# Redesigning a nanobody against an HxlR-type protein

The target is an HTH hxlR-type domain-containing protein from Actinomycetes.

Target sequence: MTRSRAQDPNLCGVTAAIAVIDGKWKSILLWLLESGPRRPGELRRQLPGLTEKVLTQTLREMEADGLVHREVYDVLPLRTEYSLTGFGRELSEALAPLSDWGHRRLEKLAASQPVS

Starting nanobody, numbered sequentially: EVQLVESGGGVVQPGRSLRLSCAASGFTFDDYSLHWVRQAPGKGLEWIGNIDAGGTTYYNPSLKSLVTISRDDSTNTLYLQMNSLRAEDTAIYYCARRMDYYDDDIGDIDSLAYWGKGTLVTVSS

A model of the two together, with the target as the first chain:
């Protein structure tokens, strides 16, 4: 008499994963951090439209969810860097098949549009 | 125009606590990092710390155990809580806001473009 996790919405693994990458920026930030630590200014310069407020709030949420680590270098002027945690890297890797699917969808959309 | 007005300074005895306020106007307060800086008599400017738009605080390592910075975005007010005050904490305390352009270095006083007139704190018996 074992109840499947898939029958309880709060126990659905896909639902749980989507909840931690919700919003416009979290999946993109995970992707940018795959190659190594980044300073906030580097992240903002690569993402036009990302304000300081939204970036700092988003990174706080990701840190609280255990996906990123914030390192503060304790010499003035202070510098900060963000990197993936081990758990964040696991999530980033789990997203790779989804990214592949998404890329194939973009190719289908491009093939259905007039050539310029 | 950007305006920053500090208050709460005065004479306090050593070992006491004091909270300073900074009332801000002329910009969208919750979009900006806000900073505290002080200048003791005959000394240069010393960065105390900041609080960013997301609510994260950063402190000068030499002051980290003595101060707490907070903000109230509903009243456009920045706060500095100081504990266990010492004679060497006697200074003019300023609140400040950075330039509009982006700067990653936290505690770079040269990046602070808008300053209040300051409030004097004197720690003496």
């Amino acid at each position: 008499m074992t109840r499947s996790r898939a029958q309880d919405p709060n126990l659905c693994g896909v639902t749980a994963a989507i909840a931690v990458i919700d919003g416009k920026w979290k999946s993109i930030l995970l992707w940018l951090l795959e190659s190594g630590p980044r300073r906030p200014g580097e992240l903002r310069r690569q993402l036009p439209g990302l304000t300081e407020k939204v970036l700092t709030q988003t990174l706080r949420e990701m840190e609280a969810d255990g996906l990123v680590h914030r390192e503060v270098y304790d010499v003035l002027p202070l510098r900060t860097e963000y990197s993936l945690t081990g758990f964040g890297r696991e999530l980033s890797e789990a997203l790779a098949p989804l990214s592949d699917w998404g890329h194939r969808r973009l190719e289908k959309l491009a093939a259905s549009q007039p050539v310029s | 125009e950007v305006q920053l007005v500090e208050s709460g300074g005065g004479v306090v005895q050593p070992g006491r606590s004091l909270r300073l306020s900074c009332a801000a106007s002329g910009f969208t307060f919750d979009d900006y990092s806000l900073h505290w800086v002080r200048q003791a008599p005959g000394k240069g400017l010393e960065w105390i710390g900041n609080i960013d738009a997301g609510g994260t605080t950063y402190y000068n390592p030499s002051l980290k155990s003595l101060v707490t910075i907070s903000r109230d975005d509903s009243t456009n007010t920045l706060y500095l809580q100081m504990n266990s005050l010492r004679a060497e904490d006697t200074a003019i305390y300023y609140c400040a806001r950075r330039m509009d352009y982006y700067d990653d270095d936290i505690g770079d006083i040269d990046s602070l473009a808008y300053w209040g007139k300051g409030t004097l704190v004197t720690v003496s018996s």

Every structure and change in binding here comes from computation, not measurement.

## G to W at position 54, Y to W at 58, D to E at 108

With two tryptophans in CDR2 and a glutamate in CDR3, the nanobody is predicted to bind worse. Originally, its G54 backbone hydrogen-bonds to target T56 and R60, while its Y58 hydrogen-bonds to target R70 and lies against R70, V72 and T80. Binder D108 only grazes the target. The variant cannot be placed reliably, so crowding by the larger rings is only a guess.

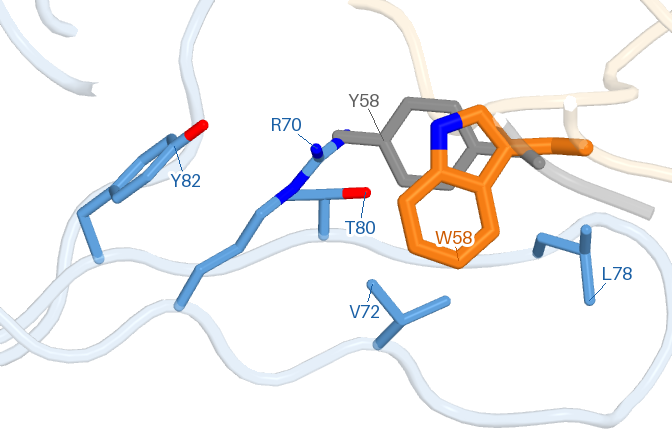
Y to W at position 58 near target R70, V72 and T80, with the old side chain gray, the new one orange and the target's residues blue. These views use one predicted model apiece and draw its polar contacts as dashes; the description keeps to bonds found in a majority of the models.

## D to R at position 30

Arginine at this CDR1 position makes binding less likely, by the model. Binder D30 forms a salt bridge with K53 on a target helix. No dependable pose emerges for the variant, but putting a positive charge beside that lysine plausibly turns attraction into repulsion.

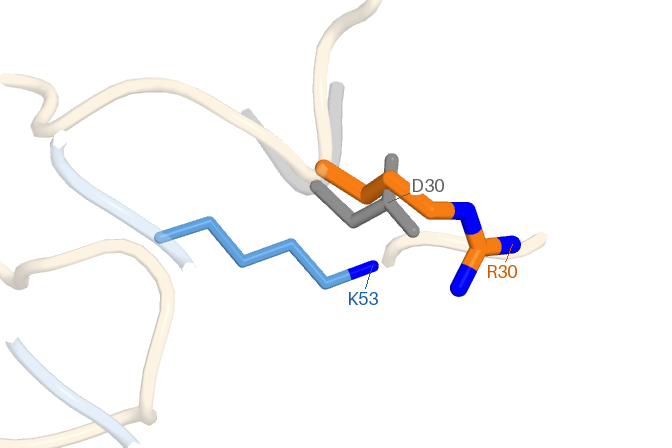
D to R at position 30, beside target K53.

## G to E at position 55, Y to W at 102, G to K at 107

Together, these replacements are inferior by the score, and the starting design remains the running best. There, binder Y102 rests on target R44, while binder G55 and G107 skim target R60 and P77, respectively. The variant's placement is uncertain, and no single replacement can be blamed.

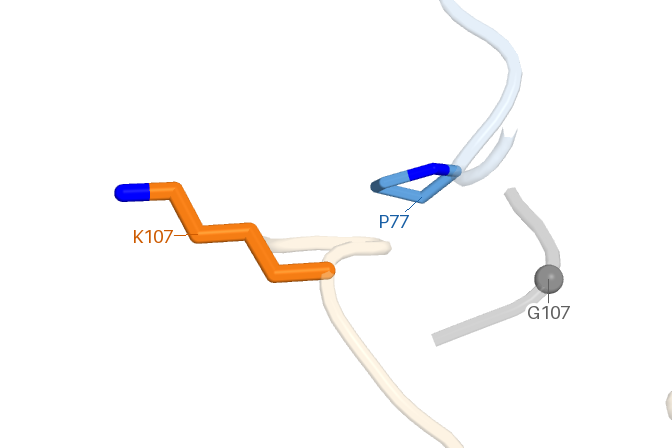
G to K at position 107 near target P77, with the variant laid onto the earlier design's pose.

## Y to D at positions 101 and 102, A to D at 113

Three new aspartates in CDR3 give a variant predicted to bind far more tightly. Binder Y101 had no lasting contact, but D101 makes a backbone hydrogen bond to target R44. Binder D102 gives up the tyrosine's packing on R44 and sits lightly by target G41, R44 and R45. Position 113 stays out of contact.

Extra negative charge probably suits this arginine-rich surface, though the individual effects cannot be separated. The gain comes even though target E52 loses a hydrogen bond from binder S33 and now has the like-charged binder D100 nearby. All three replacements carry forward.

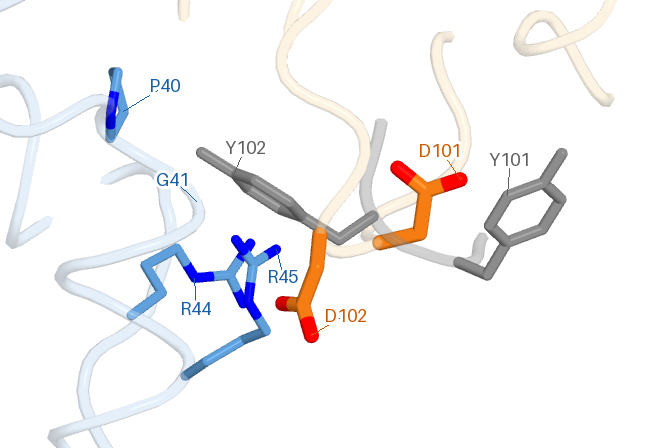
Y to D at positions 101 and 102, with target P40, G41, R44 and R45.

## M to P at position 99

The modelled interface improves with proline at this CDR3 position. The methionine had no stable target contact, and the proline only brushes target E52. Its neighbors gain more: binder D100 hydrogen-bonds to the backbone of E52, and binder D102 forms a salt bridge with target R45. Proline restricts the backbone and may hold these aspartates in a useful arrangement. It joins the running best.

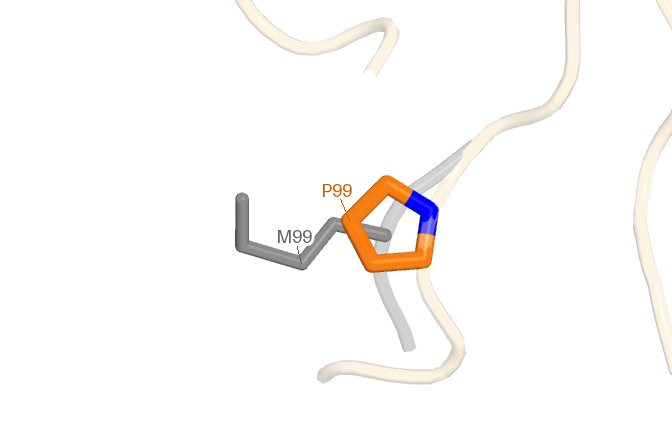
M to P at position 99, with no target residue close enough to draw.

## T to S at position 56

Serine here in CDR2 leaves predicted binding about the same. The binder's threonine lightly touches target R60 and R70, whereas serine hydrogen-bonds to R70. That bond may do little more than replace one with water, and the threonine stays.

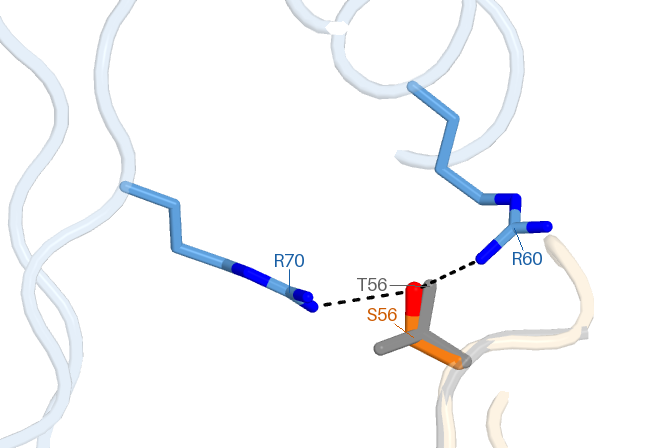
T to S at binder position 56, near target R60 and R70.

## G to A at position 54

Adding a methyl group here makes no real difference by the score. Alanine keeps glycine's backbone hydrogen bond to target R60, loses the one to target T56, and packs against target T56 and Q57. Meanwhile, binder D52 loses its packing on that threonine. Gains and losses seem to cancel, and the running best keeps glycine.

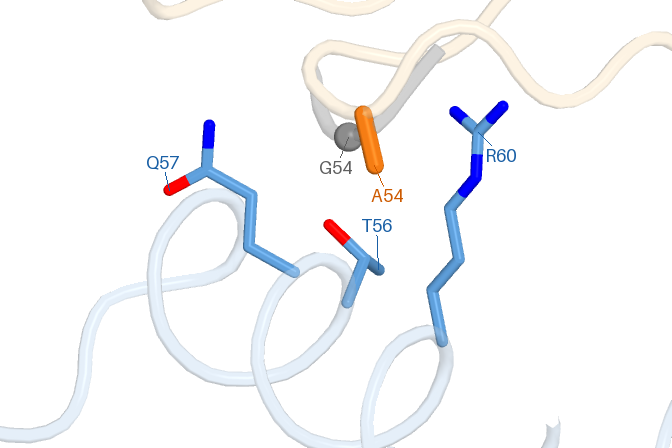
G to A at position 54, with target T56, Q57 and R60.

## I to D at position 106

With aspartate at this CDR3 position, the nanobody is far less likely to bind, by the model. Binder I106 holds target L78 through both nonpolar packing and a backbone-to-backbone hydrogen bond. The variant has no reliable pose, perhaps because burying a charge against leucine is costly.

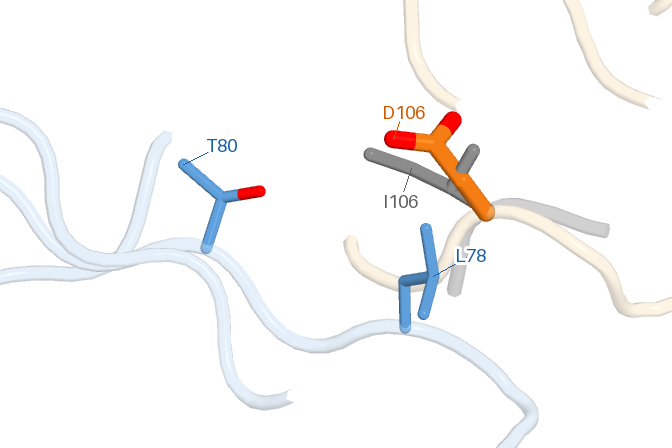
I to D at position 106, near target L78 and T80.

## I to P at position 106

The proline variant is predicted to bind much more weakly. It still lies against target L78, but the backbone hydrogen bond disappears, consistent with proline's lack of an amide hydrogen. Binder D100 also loses its bond to target E52, and binder D105 its salt bridge with target R79. New contacts from binder N60 to target L76 and from binder G107 to target P77 do not compensate.

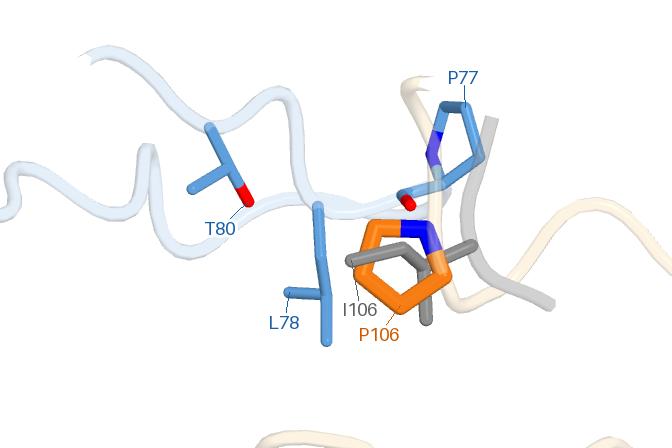
I to P at position 106, with target P77, L78 and T80.

## Y to M at position 59, D to Y at 101, D to I at 102

The modelled interface deteriorates under this combination. Position 59, in CDR2, just reaches target L78 either way. In CDR3, Y101 loses the backbone hydrogen bond to target R44, and I102 trades the salt bridge with target R45 for packing on G41. The bond from binder D100 to target E52 goes too. This fits a preference for an acidic loop, although the replacements are not tested separately. None is kept.

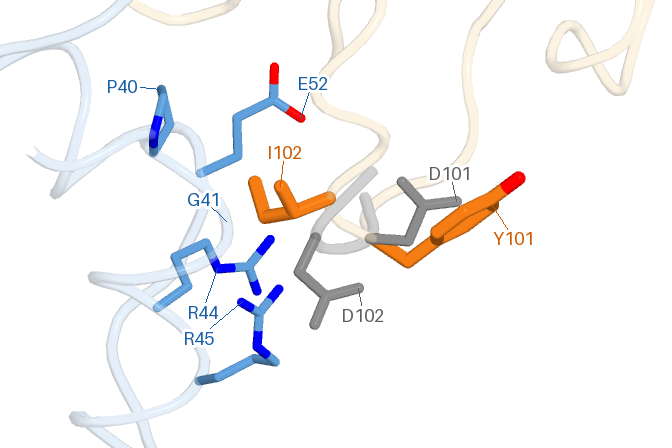
D to Y at position 101 and D to I at 102, near target G41, R44, R45 and E52.

## L to M at position 34

Predicted binding is essentially unchanged by methionine at this CDR1 position. Neither side chain makes sustained contact with the target, and the running best retains leucine.

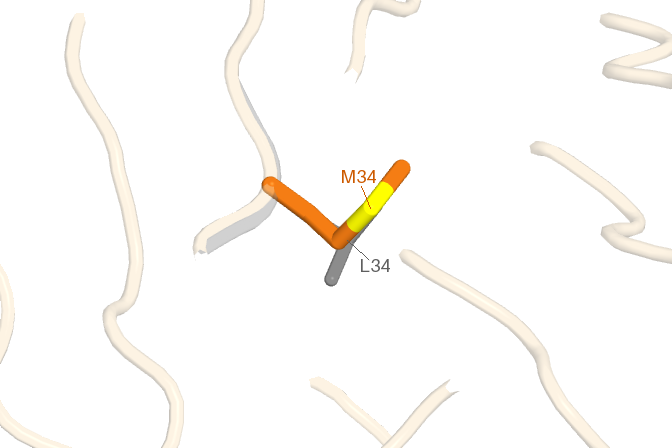
L to M at position 34, with no target residue within drawing range.

## D to E at position 104

Lengthening this CDR3 side chain by one carbon yields a variant predicted to bind far worse. Binder D104 nestles against target R39 and P40, forming a salt bridge with R39 and a hydrogen bond to the backbone of G41, at the start of a helix. Glutamate bridges to both R39 and R45 but loses the P40 and G41 contacts. Binder D102 loses its own bridge to R45, and binder D100 its bond to target E52. Aspartate's shorter reach apparently matters alongside its charge, and it stays.

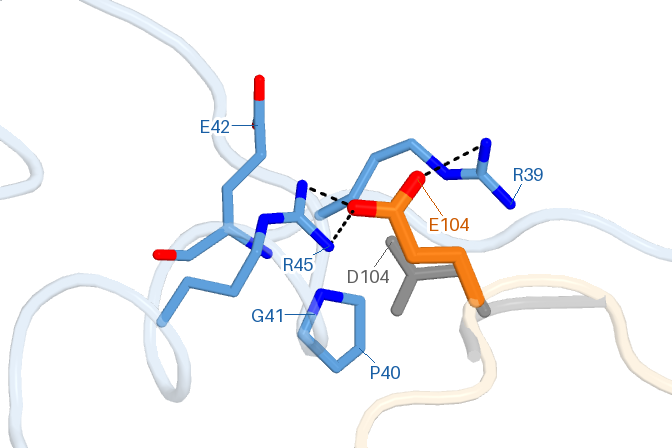
D to E at position 104, with target R39, P40, G41 and R45.

## F to I at position 29

Isoleucine at this CDR1 position is superior by the score and enters the running best. Neither residue steadily touches the target, though binder A53 gains packing against target E52. A small shift in the neighboring loops is possible, but the contacts do not establish the cause.

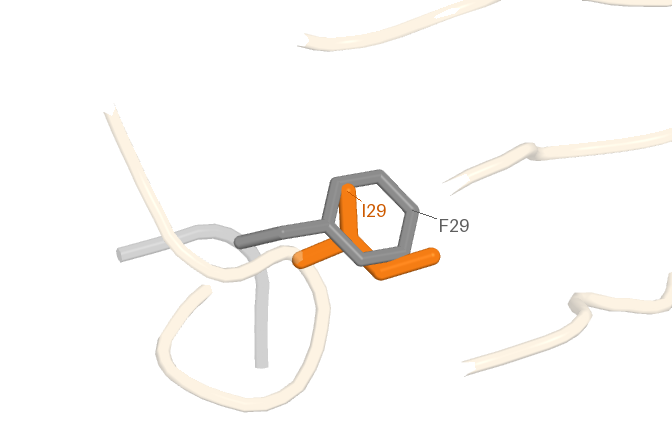
F to I at position 29, with no target residue near enough to show.

## G to V at position 54

With valine here in CDR2, the nanobody is predicted to bind more weakly. Valine packs against target T56 and Q57 but lacks glycine's backbone hydrogen bonds, including the one to R60 that alanine preserved. Binder D52 and A53 lose their packing on target T56 and E52, respectively, while binder D30 gains a backbone bond to target K53. There seems to be room for a methyl group but not a branched side chain.

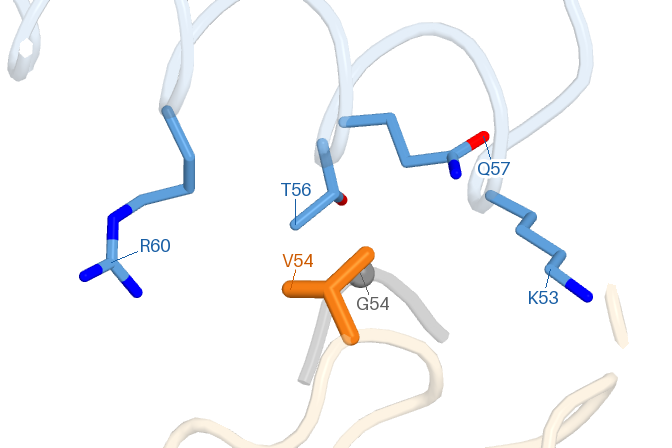
G to V at position 54, near target K53, T56, Q57 and R60.

## D to Y at position 52

Tyrosine at this CDR2 position makes binding much less likely, by the model. Binder D52 sits against T56 on a target helix. A large ring may not fit there, but without a trustworthy pose for the variant, that remains an inference.

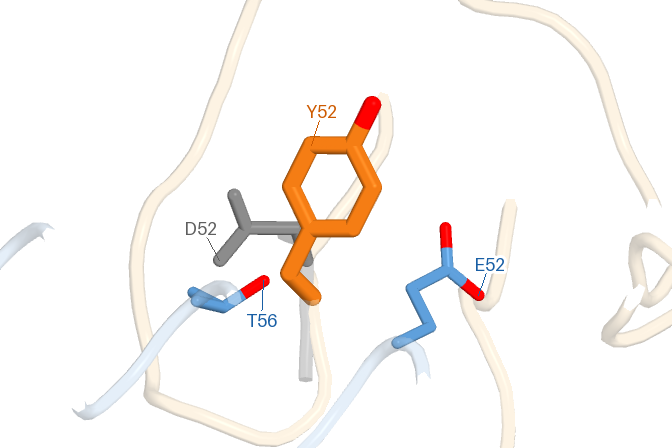
D to Y at binder position 52, beside target E52 and T56.

## I to S at position 106

The modelled interface deteriorates sharply with serine here. It keeps both the backbone hydrogen bond and contact with target L78, yet binder Y58 loses its packing on target T80, and binder D105 its salt bridge with target R79. The backbone bond alone seems insufficient: isoleucine's nonpolar bulk probably helps seat the surrounding residues.

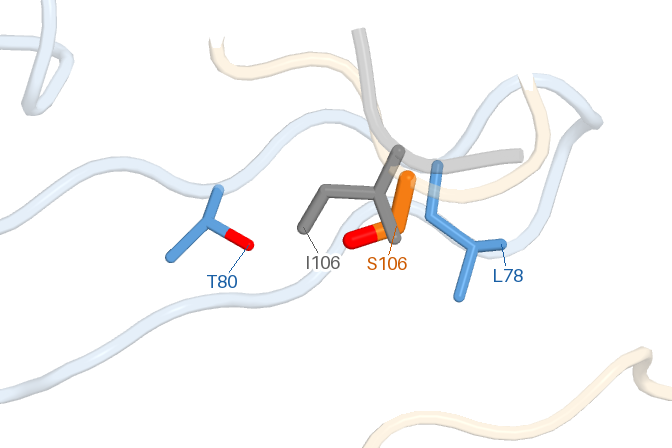
I to S at position 106, with target L78 and T80.

## The resulting design

The overall best carries F to I at position 29, M to P at 99, Y to D at 101 and 102, and A to D at 113. It is predicted to bind far better than the start, with moderate confidence in the modelled interface.

Final sequence: EVQLVESGGGVVQPGRSLRLSCAASGFTIDDYSLHWVRQAPGKGLEWIGNIDAGGTTYYNPSLKSLVTISRDDSTNTLYLQMNSLRAEDTAIYYCARRPDDDDDDIGDIDSLDYWGKGTLVTVSS

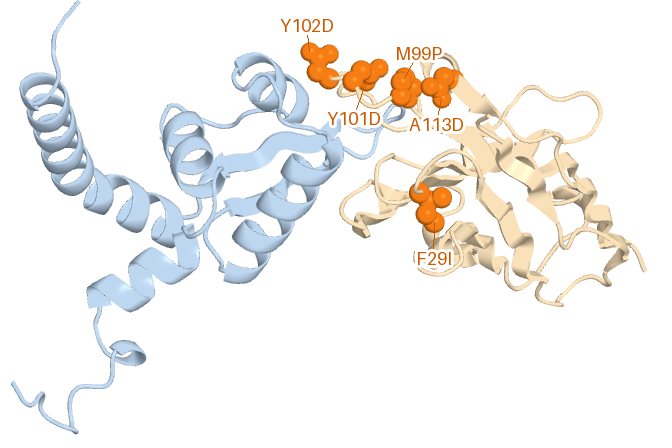
The final complex, with the target pale blue, the binder pale orange and side chains that differ from the start as orange spheres.

## What this target wants

The predictions favor an acidic CDR3 facing the target's arginines. Binder D100, D102, D104 and D105 pair with target R44, R45, R39 and R79, respectively, and position 104 prefers aspartate's short reach. In CDR1, D30 and D31 meet target K53. The target's acidic E52 and D74 pair with binder R98 and K64.

Nonpolar packing centers on target L78, which touches binder W47, Y58, P61 and I106. At 106, the predictions favor hydrophobic bulk together with a backbone free to hydrogen-bond. Position 54 suits glycine or alanine, while binder P99 and I29 appear to help indirectly.

The changes to avoid, by these predictions, are arginine at 30, a large ring at 52, branching at 54, glutamate at 104, and aspartate, serine or proline at 106.